The binder covered a patch of CheW, a chemotaxis protein from Bacillaceae, where strands and their neighbouring loops present valine, isoleucine and proline side chains among polar and basic ones. All structures and binding outcomes here were computed, not measured.

Target: MIDNTTEKLTKIVAFSINDKEYGVDVQNVVSIEKMMPITRVPNVPTYIKGVINLRGVIIPIIDLRSRFQIEEKPYDEHTRIIIMKVKDKRVGLIVDLANDVIQIDGEKLESQPEIIGVEKKQYIDGIMNIEDRLLIILNIEQIVNVQLSKRNEGGM

Starting minibinder: FSAAFRRWLRSVLDFFEEYMPNPGPADVEEFLEIVRSNGDIYSAEEIRIVIAEVRRLYEEYLRRQ

Predicted complex (target, then binder):
């Protein structure tokens, strides 16, 4: 192998939101935590639930249901926070269930079909069928990007 | 200062800049309460430094308005 292409997607962390299965590159996952108290921060987008202090670092927490414009649900014993590292920053994602790490062949990533929720289209890298499971592979950079609310200056 | 403290400081300032783009004074004070709550991990002096840095960023934000 002389190819310097090292960003091949080969393992994902699988998780569920609203009974659909999603995946993120394991190389971006720092840890998977049980729910813990989240400190609310004022004047942030509604999908930012607040921050946690994880081992001395504050980490913003995004509720993926809210980010995908799906109705939030009460947290339960299966709810997890997936701590992601994206570039040089850490962000936590609240998901309904996180229960698997899957070996995959990234060349089998397919273009997404017509996805029902148009707002989700920007967050998806593609889909994958694995052993009769349909997994939606997420673009983490788009998910964690706080679209500084149109107010942040557009040239002001 | 320790590597842990520097990571904490950076995480606080990054959050303030990226996730609080239009803070009012009350917003800043509520955020600073989160910083103050770390006395079980960081010293009073370390907390004071982080508070001062957040306030410095807020004053820079105000000057740019």
């Amino acid at each position: 192998m002389i190819d310097n292409t090292t960003e091949k997607l080969t393992k994902i962390v699988a998780f569920s939101i609203n009974d659909k299965e999603y995946g993120v590159d394991v190389q971006n996952v720092v840890s998977i935590e049980k729910m813990m108290p989240i400190t609310r921060v004022p004047n942030v987008p509604t999908y930012i639930k607040g921050v946690i202090n994880l081992r001395g670092v504050i980490i913003p927490i995004i509720d993926l249901r809210s980010r995908f414009q799906i109705e939030e649900k009460p947290y339960d014993e299966h709810t997890r926070i997936i701590i992601m590292k994206v570039k040089d920053k850490r962000v936590g994602l609240i998901v309904d269930l996180a229960n698997d790490v899957i070996q995959i062949d990234g060349e089998k990533l397919e273009s997404q079909p017509e996805i029902i929720g148009v707002e989700k289209k920007q967050y998806i890298d593609g889909i994958m069928n694995i052993e009769d499971r349909l997994l939606i592979i997420l673009n983490i950079e788009q998910i964690v990007n706080v679209q500084l609310s149109k107010r942040n200056e557009g040239g002001m | 200062f320790s590597a842990a403290f520097r990571r904490w400081l950076r995480s606080v300032l990054d959050f303030f800049e990226e996730y609080m783009p239009n803070p009012g004074p009350a917003d800043v004070e509520e955020f600073l309460e989160i910083v103050r709550s770390n006395g079980d991990i960081y010293s009073a002096e370390e907390i004071r430094i982080v508070i001062a840095e957040v306030r410095r960023l807020y004053e820079e934000y105000l000057r740019r308005q």

Each mutant was made from the working design, the best so far, and compared with it. Edits are always in the binder.

The first mutant was R7I, in helix 1, where R7 grazed target V57. Its interaction was predicted to lose strength against the working design. No reliable pose emerged, which so faint a contact did not explain.

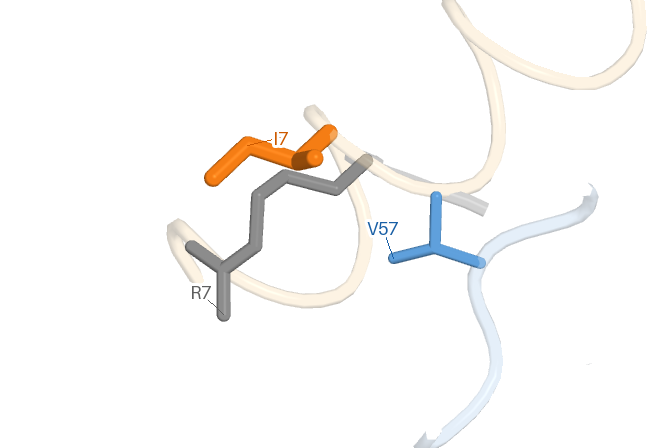
R7I beside target V57, with the old side chain gray, the new one orange and target residues blue. Only one of the repeated predictions is pictured each time, with dashes for its possible hydrogen bonds; the discussion ignores those that don't recur across predictions.

N22H changed a loop residue whose backbone hydrogen-bonded to target N43. With it in the sequence, predicted affinity was about unchanged, and the edit was not kept. Histidine made the same bond, which needs no particular side chain.

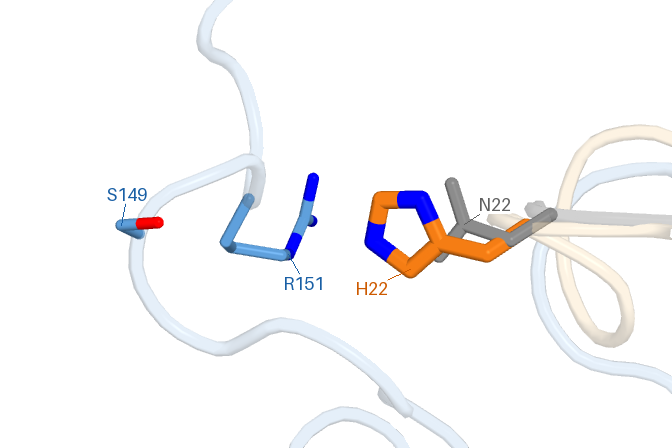
N22H with target S149 and R151.

I41L altered a helix 2 residue that brushed target N53. Predicted binding improved, and the mutant became the working design. Leucine only skimmed target R55 and G56, but binder D14 gained packing on target K89, and binder I34 on target V41. Binder N38 now bonded to target N53 through its backbone instead of its side chain, while binder D27 lost packing on target P42. The benefit may have come from this resettling.

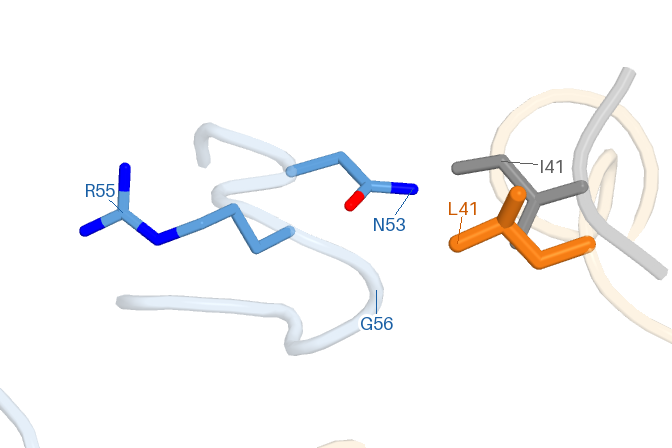
I41L with target N53, R55 and G56.

F15Q came with P23A. F15, in helix 1, lay against target V41, V44, I48, V51 and P60, while loop residue P23 hardly reached target N43. The mutant was predicted to bind far more weakly. It could not be placed with confidence. A polar amide in that greasy hollow was the likelier cause, though the edits were not separated.

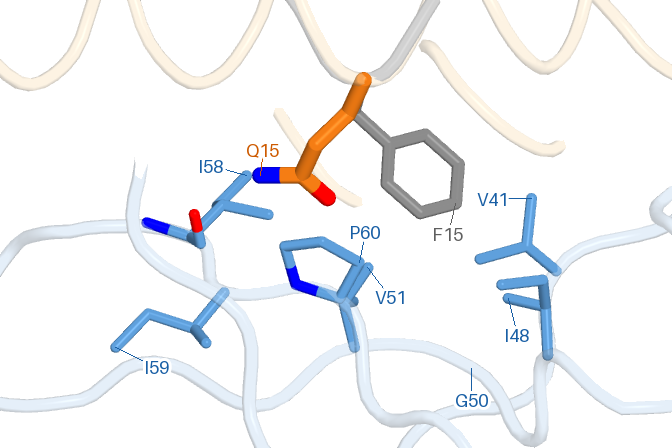
F15Q laid onto the earlier design's pose, with target V41, I48, V51 and P60.

R7L and L41F replaced residues with only glancing contacts, to target V57 and to target R55 and G56 respectively. Under the pair, computed affinity fell steeply. The pose was again uncertain, as with the earlier hydrophobic replacement of R7, but neither edit could be blamed alone.

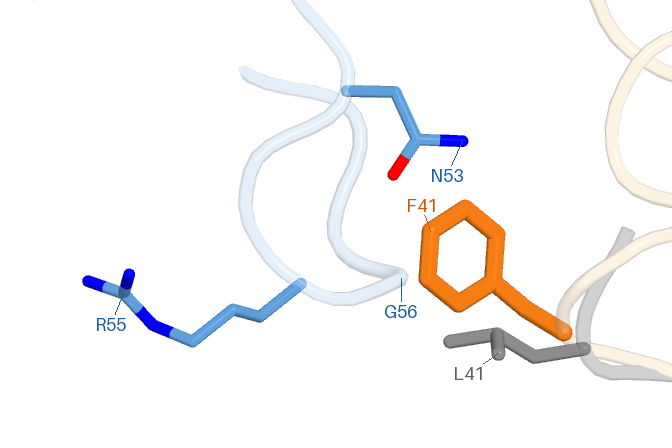
L41F with target N53, R55 and G56.

F31T changed a helix 2 residue that just reached target V41. The mutant was dropped, with much worse predicted binding. No dependable pose was found, perhaps because the large ring had supported the binder's own fold.

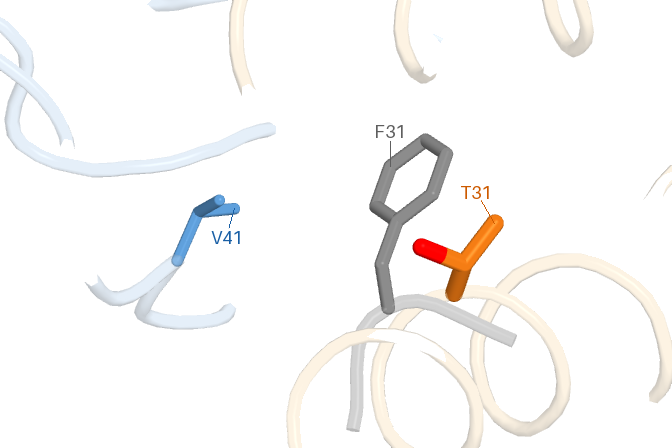
F31T with target V41.

E18Q, in helix 1, replaced a glutamate that lay against target K89 and formed a salt bridge with it. The modelled interaction gained strength, and the edit was carried forward. Glutamine hydrogen-bonded to both K89 and the backbone of target V144. An amide can donate as well as accept hydrogen bonds, which probably suited this spot better than a charge.

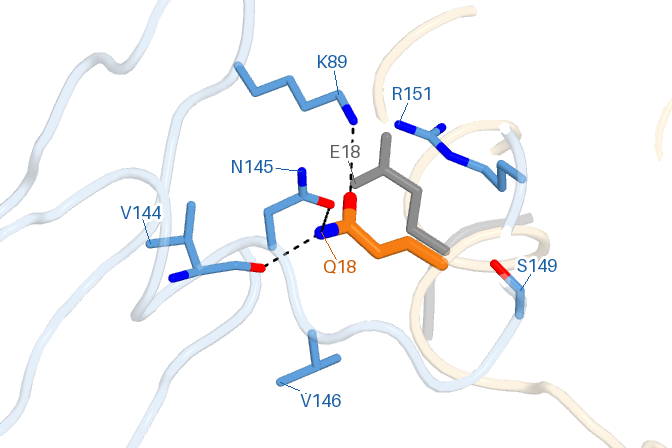
E18Q with target K89 and V144.

Y19F was paired with N22T. Y19, in helix 1, rested on target I48, P60 and V146 and hydrogen-bonded to the backbone of target V144; N22 made its backbone bond to target N43. With both edits in, expected affinity was lower. Threonine kept the N43 bond and phenylalanine the packing, but the V144 bond was gone. That pointed to the missing hydroxyl without isolating it.

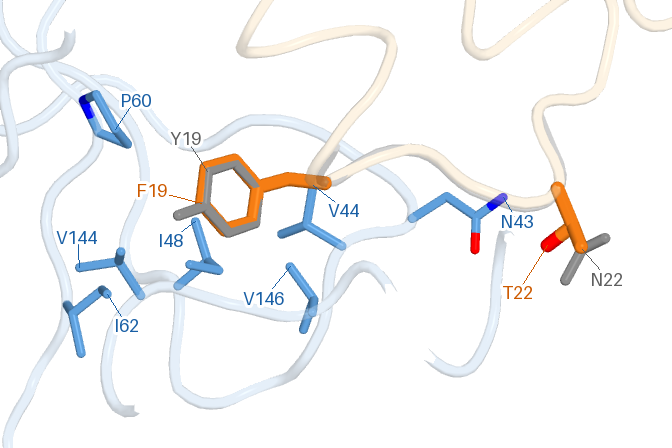
Y19F and N22T with target N43, I48, P60, V144 and V146.

I34Q changed a helix 2 residue that sat against target T39 and V41. Predicted binding worsened sharply. The mutant had no trustworthy pose, suggesting that glutamine was a poor substitute for a compact nonpolar contact.

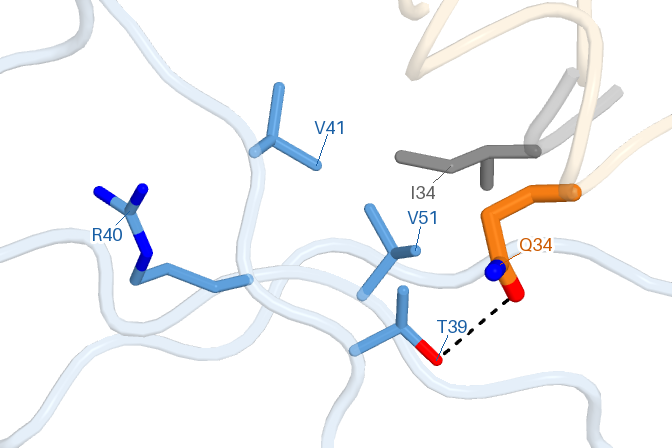
I34Q with target T39 and V41.

W8V and Y19L both shrank aromatics in helix 1. W8 skimmed target G56, V57 and I58, and Y19 held its packing and its bond to target V144. This mutant was predicted to bind much more weakly than the working design. With no credible pose, the loss could not be divided between the edits.

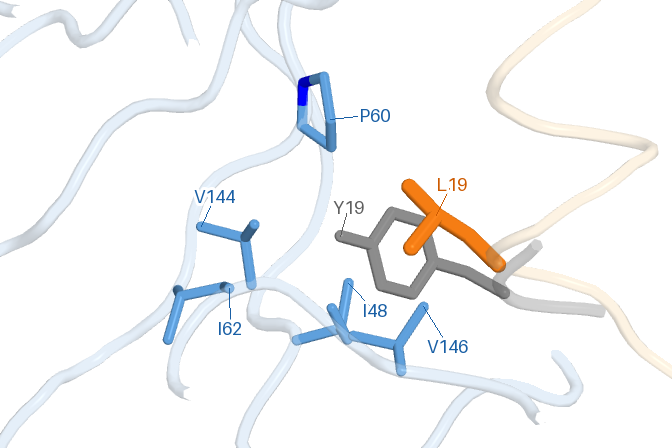
Y19L with target I48, P60, V144 and V146.

N38Y, in helix 2, replaced an asparagine that hydrogen-bonded to target N53 and leaned on it and on target I58. Under this edit, predicted affinity went up, and the mutant became the working design. Tyrosine gave up the hydrogen bonds but lay across target N53, G56 and I58, while binder Y19 lost packing on target V146. Glycine leaves the backbone exposed, so a flat ring probably covered this surface well.

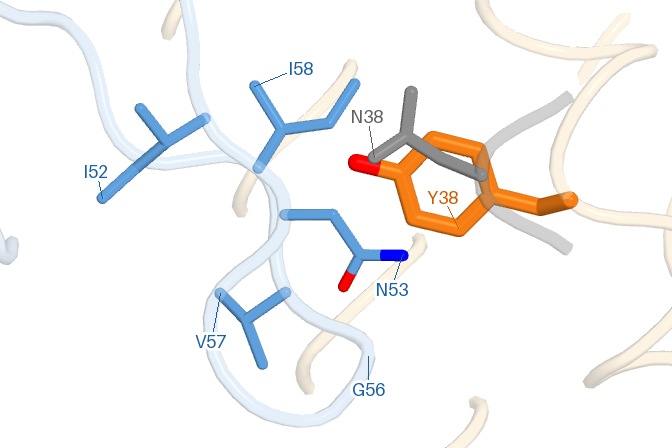
N38Y with target N53, G56 and I58.

Y19L was then made alone, with Y19 resting on target I48 and P60 and bonded to the target V144 backbone. The mutant was discarded, with far poorer predicted binding. Leucine packed on target I48, P60 and V146 but could not form the bond, and binder F15 lost its packing on target I48. As with phenylalanine, nonpolar contact alone seemed insufficient.

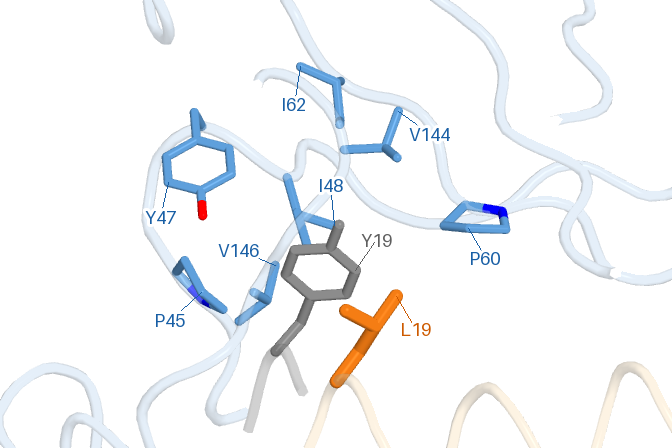
Y19L with target I48, P60, V144 and V146.

G24Y came with Y38G. Loop residue G24 grazed target N43, and Y38 covered target N53, G56 and I58. The computed interaction lost a great deal of strength. Y24 still only brushed N43, and G38 made no lasting contact. Losing the ring was a plausible cause, although replacing a loop glycine could also have strained the binder.

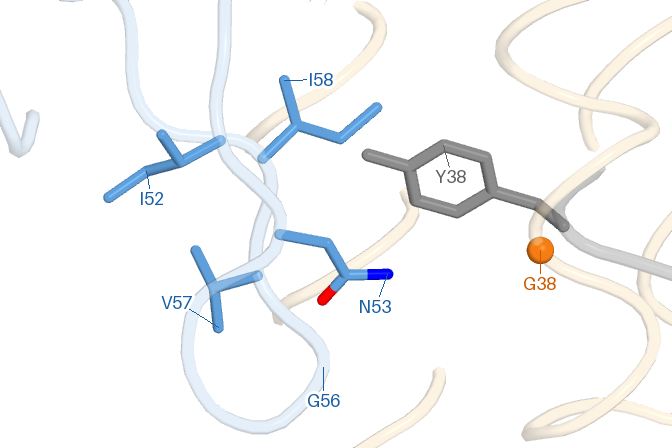
Y38G with target N53, G56 and I58.

E17Q neutralised a helix 1 residue that formed a salt bridge with target R151. Once it was in, predicted affinity stayed about the same, and the edit was not adopted. Glutamine had no consistent target contact, so the bridge apparently added little.

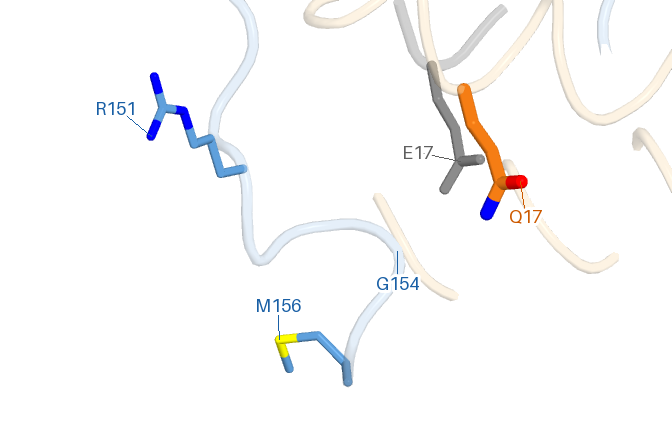
E17Q with target R151.

S11Q lengthened a helix 1 residue that nestled against target I58 and hydrogen-bonded to its backbone. Predicted binding worsened greatly. Glutamine merely brushed target V57, I58 and R90, although binder Y19 regained target V146. It was probably too long to make serine's close bond.

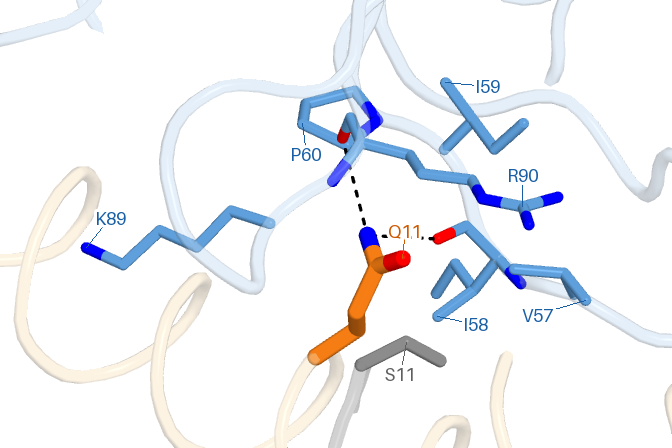
S11Q with target V57, I58 and R90.

F15Y added a hydroxyl to the ring lying among target V41, V44, I48, V51 and P60. The mutant was predicted to bind far less tightly. The pose shifted, and tyrosine lost V44 and I48. Binder Q18 traded its bond to target K89 for packing, binder M20 left target V41, and binder Y19 picked up target V146. The hollow seemed to reject polar groups, consistent with the glutamine mutant.

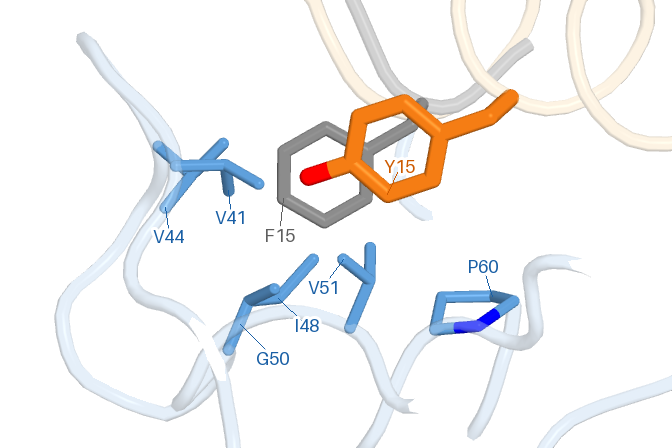
F15Y with target V41, V44, I48, V51 and P60.

W8F was combined with P21I. W8 only skimmed target G56, V57 and I58, and loop residue P21 had no persistent contact. Under these edits, modelled affinity rose, and both were carried forward. F8 packed on target I58, and binder Y19 recovered target V146. I21 lay on target P45 and hydrogen-bonded through its backbone to target N43, including a backbone-to-backbone bond. Proline lacks a backbone NH, so replacing it may have allowed that pairing, but either edit could have supplied the gain.

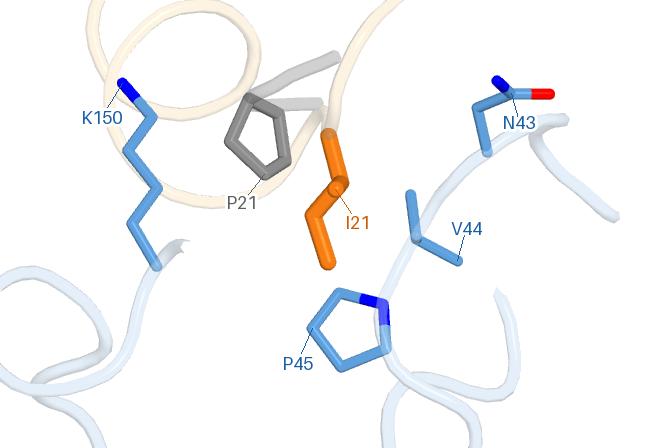
P21I with target N43 and P45.

F8L took away the ring resting on target I58. The mutant was dropped, as predicted binding was much worse. Leucine only grazed target G56, and binder Y38 lost its packing there. Phenylalanine apparently reached I58 in a way that neither leucine nor the bulkier tryptophan did.

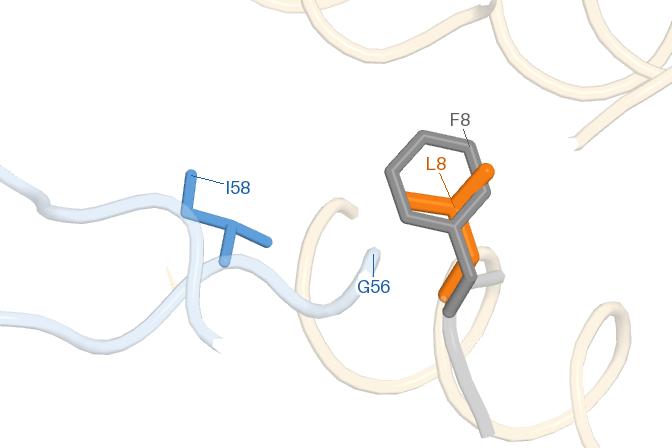
F8L with target G56 and I58.

I21V shortened the residue that lay on target P45 and bonded through its backbone to target N43. The predicted interaction kept roughly its strength, and isoleucine stayed. Valine preserved all these contacts, so the extra carbon seemed dispensable.

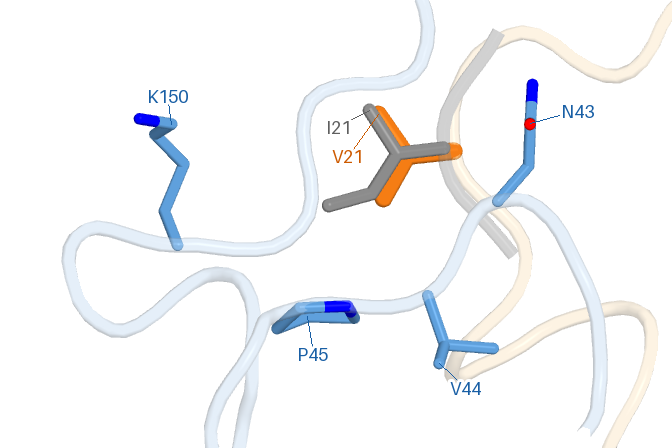
I21V with target N43 and P45.

The best design overall carried W8F, E18Q, P21I, N38Y and I41L. It had a confidently modelled interface and was predicted to bind far better than the start.

Final design: FSAAFRRFLRSVLDFFEQYMINPGPADVEEFLEIVRSYGDLYSAEEIRIVIAEVRRLYEEYLRRQ

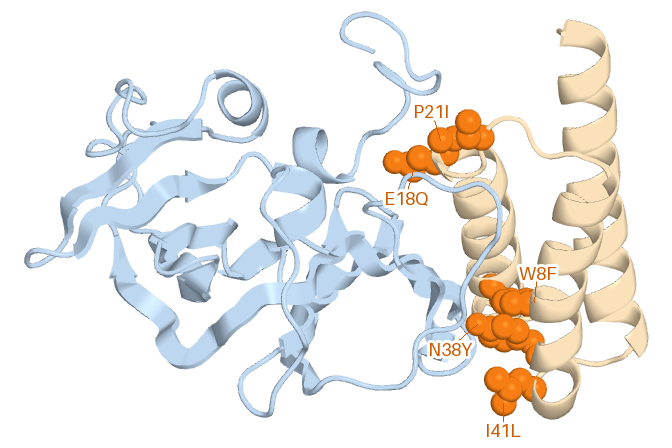
The final complex, with the target pale blue, the binder pale orange and side chains that differ from the start as orange spheres.

Against this target, the predictions favor a nonpolar centre edged with hydrogen bonds to the target's backbone. Binder position 15 wants phenylalanine in the hollow of target V41, V44, I48, V51 and P60. Around target I58, they favor phenylalanine at binder position 8, a small hydrogen-bonding serine at 11 and tyrosine at 38. Binder Q18 and Y19 suit the backbone of target V144, while isoleucine or valine at binder position 21 covers target P45 and lets the backbone pair with target N43. Binder I34, by target T39, is best left nonpolar, and binder R7, F31 and L41 are worth keeping despite their light contacts. Binder positions 17 and 22 appear more forgiving, and neither salt bridge tested was needed. The predictions argue against polar groups at binder positions 15 and 34, a long side chain at 11, leucine at 8 or 19, and a small polar residue at 31.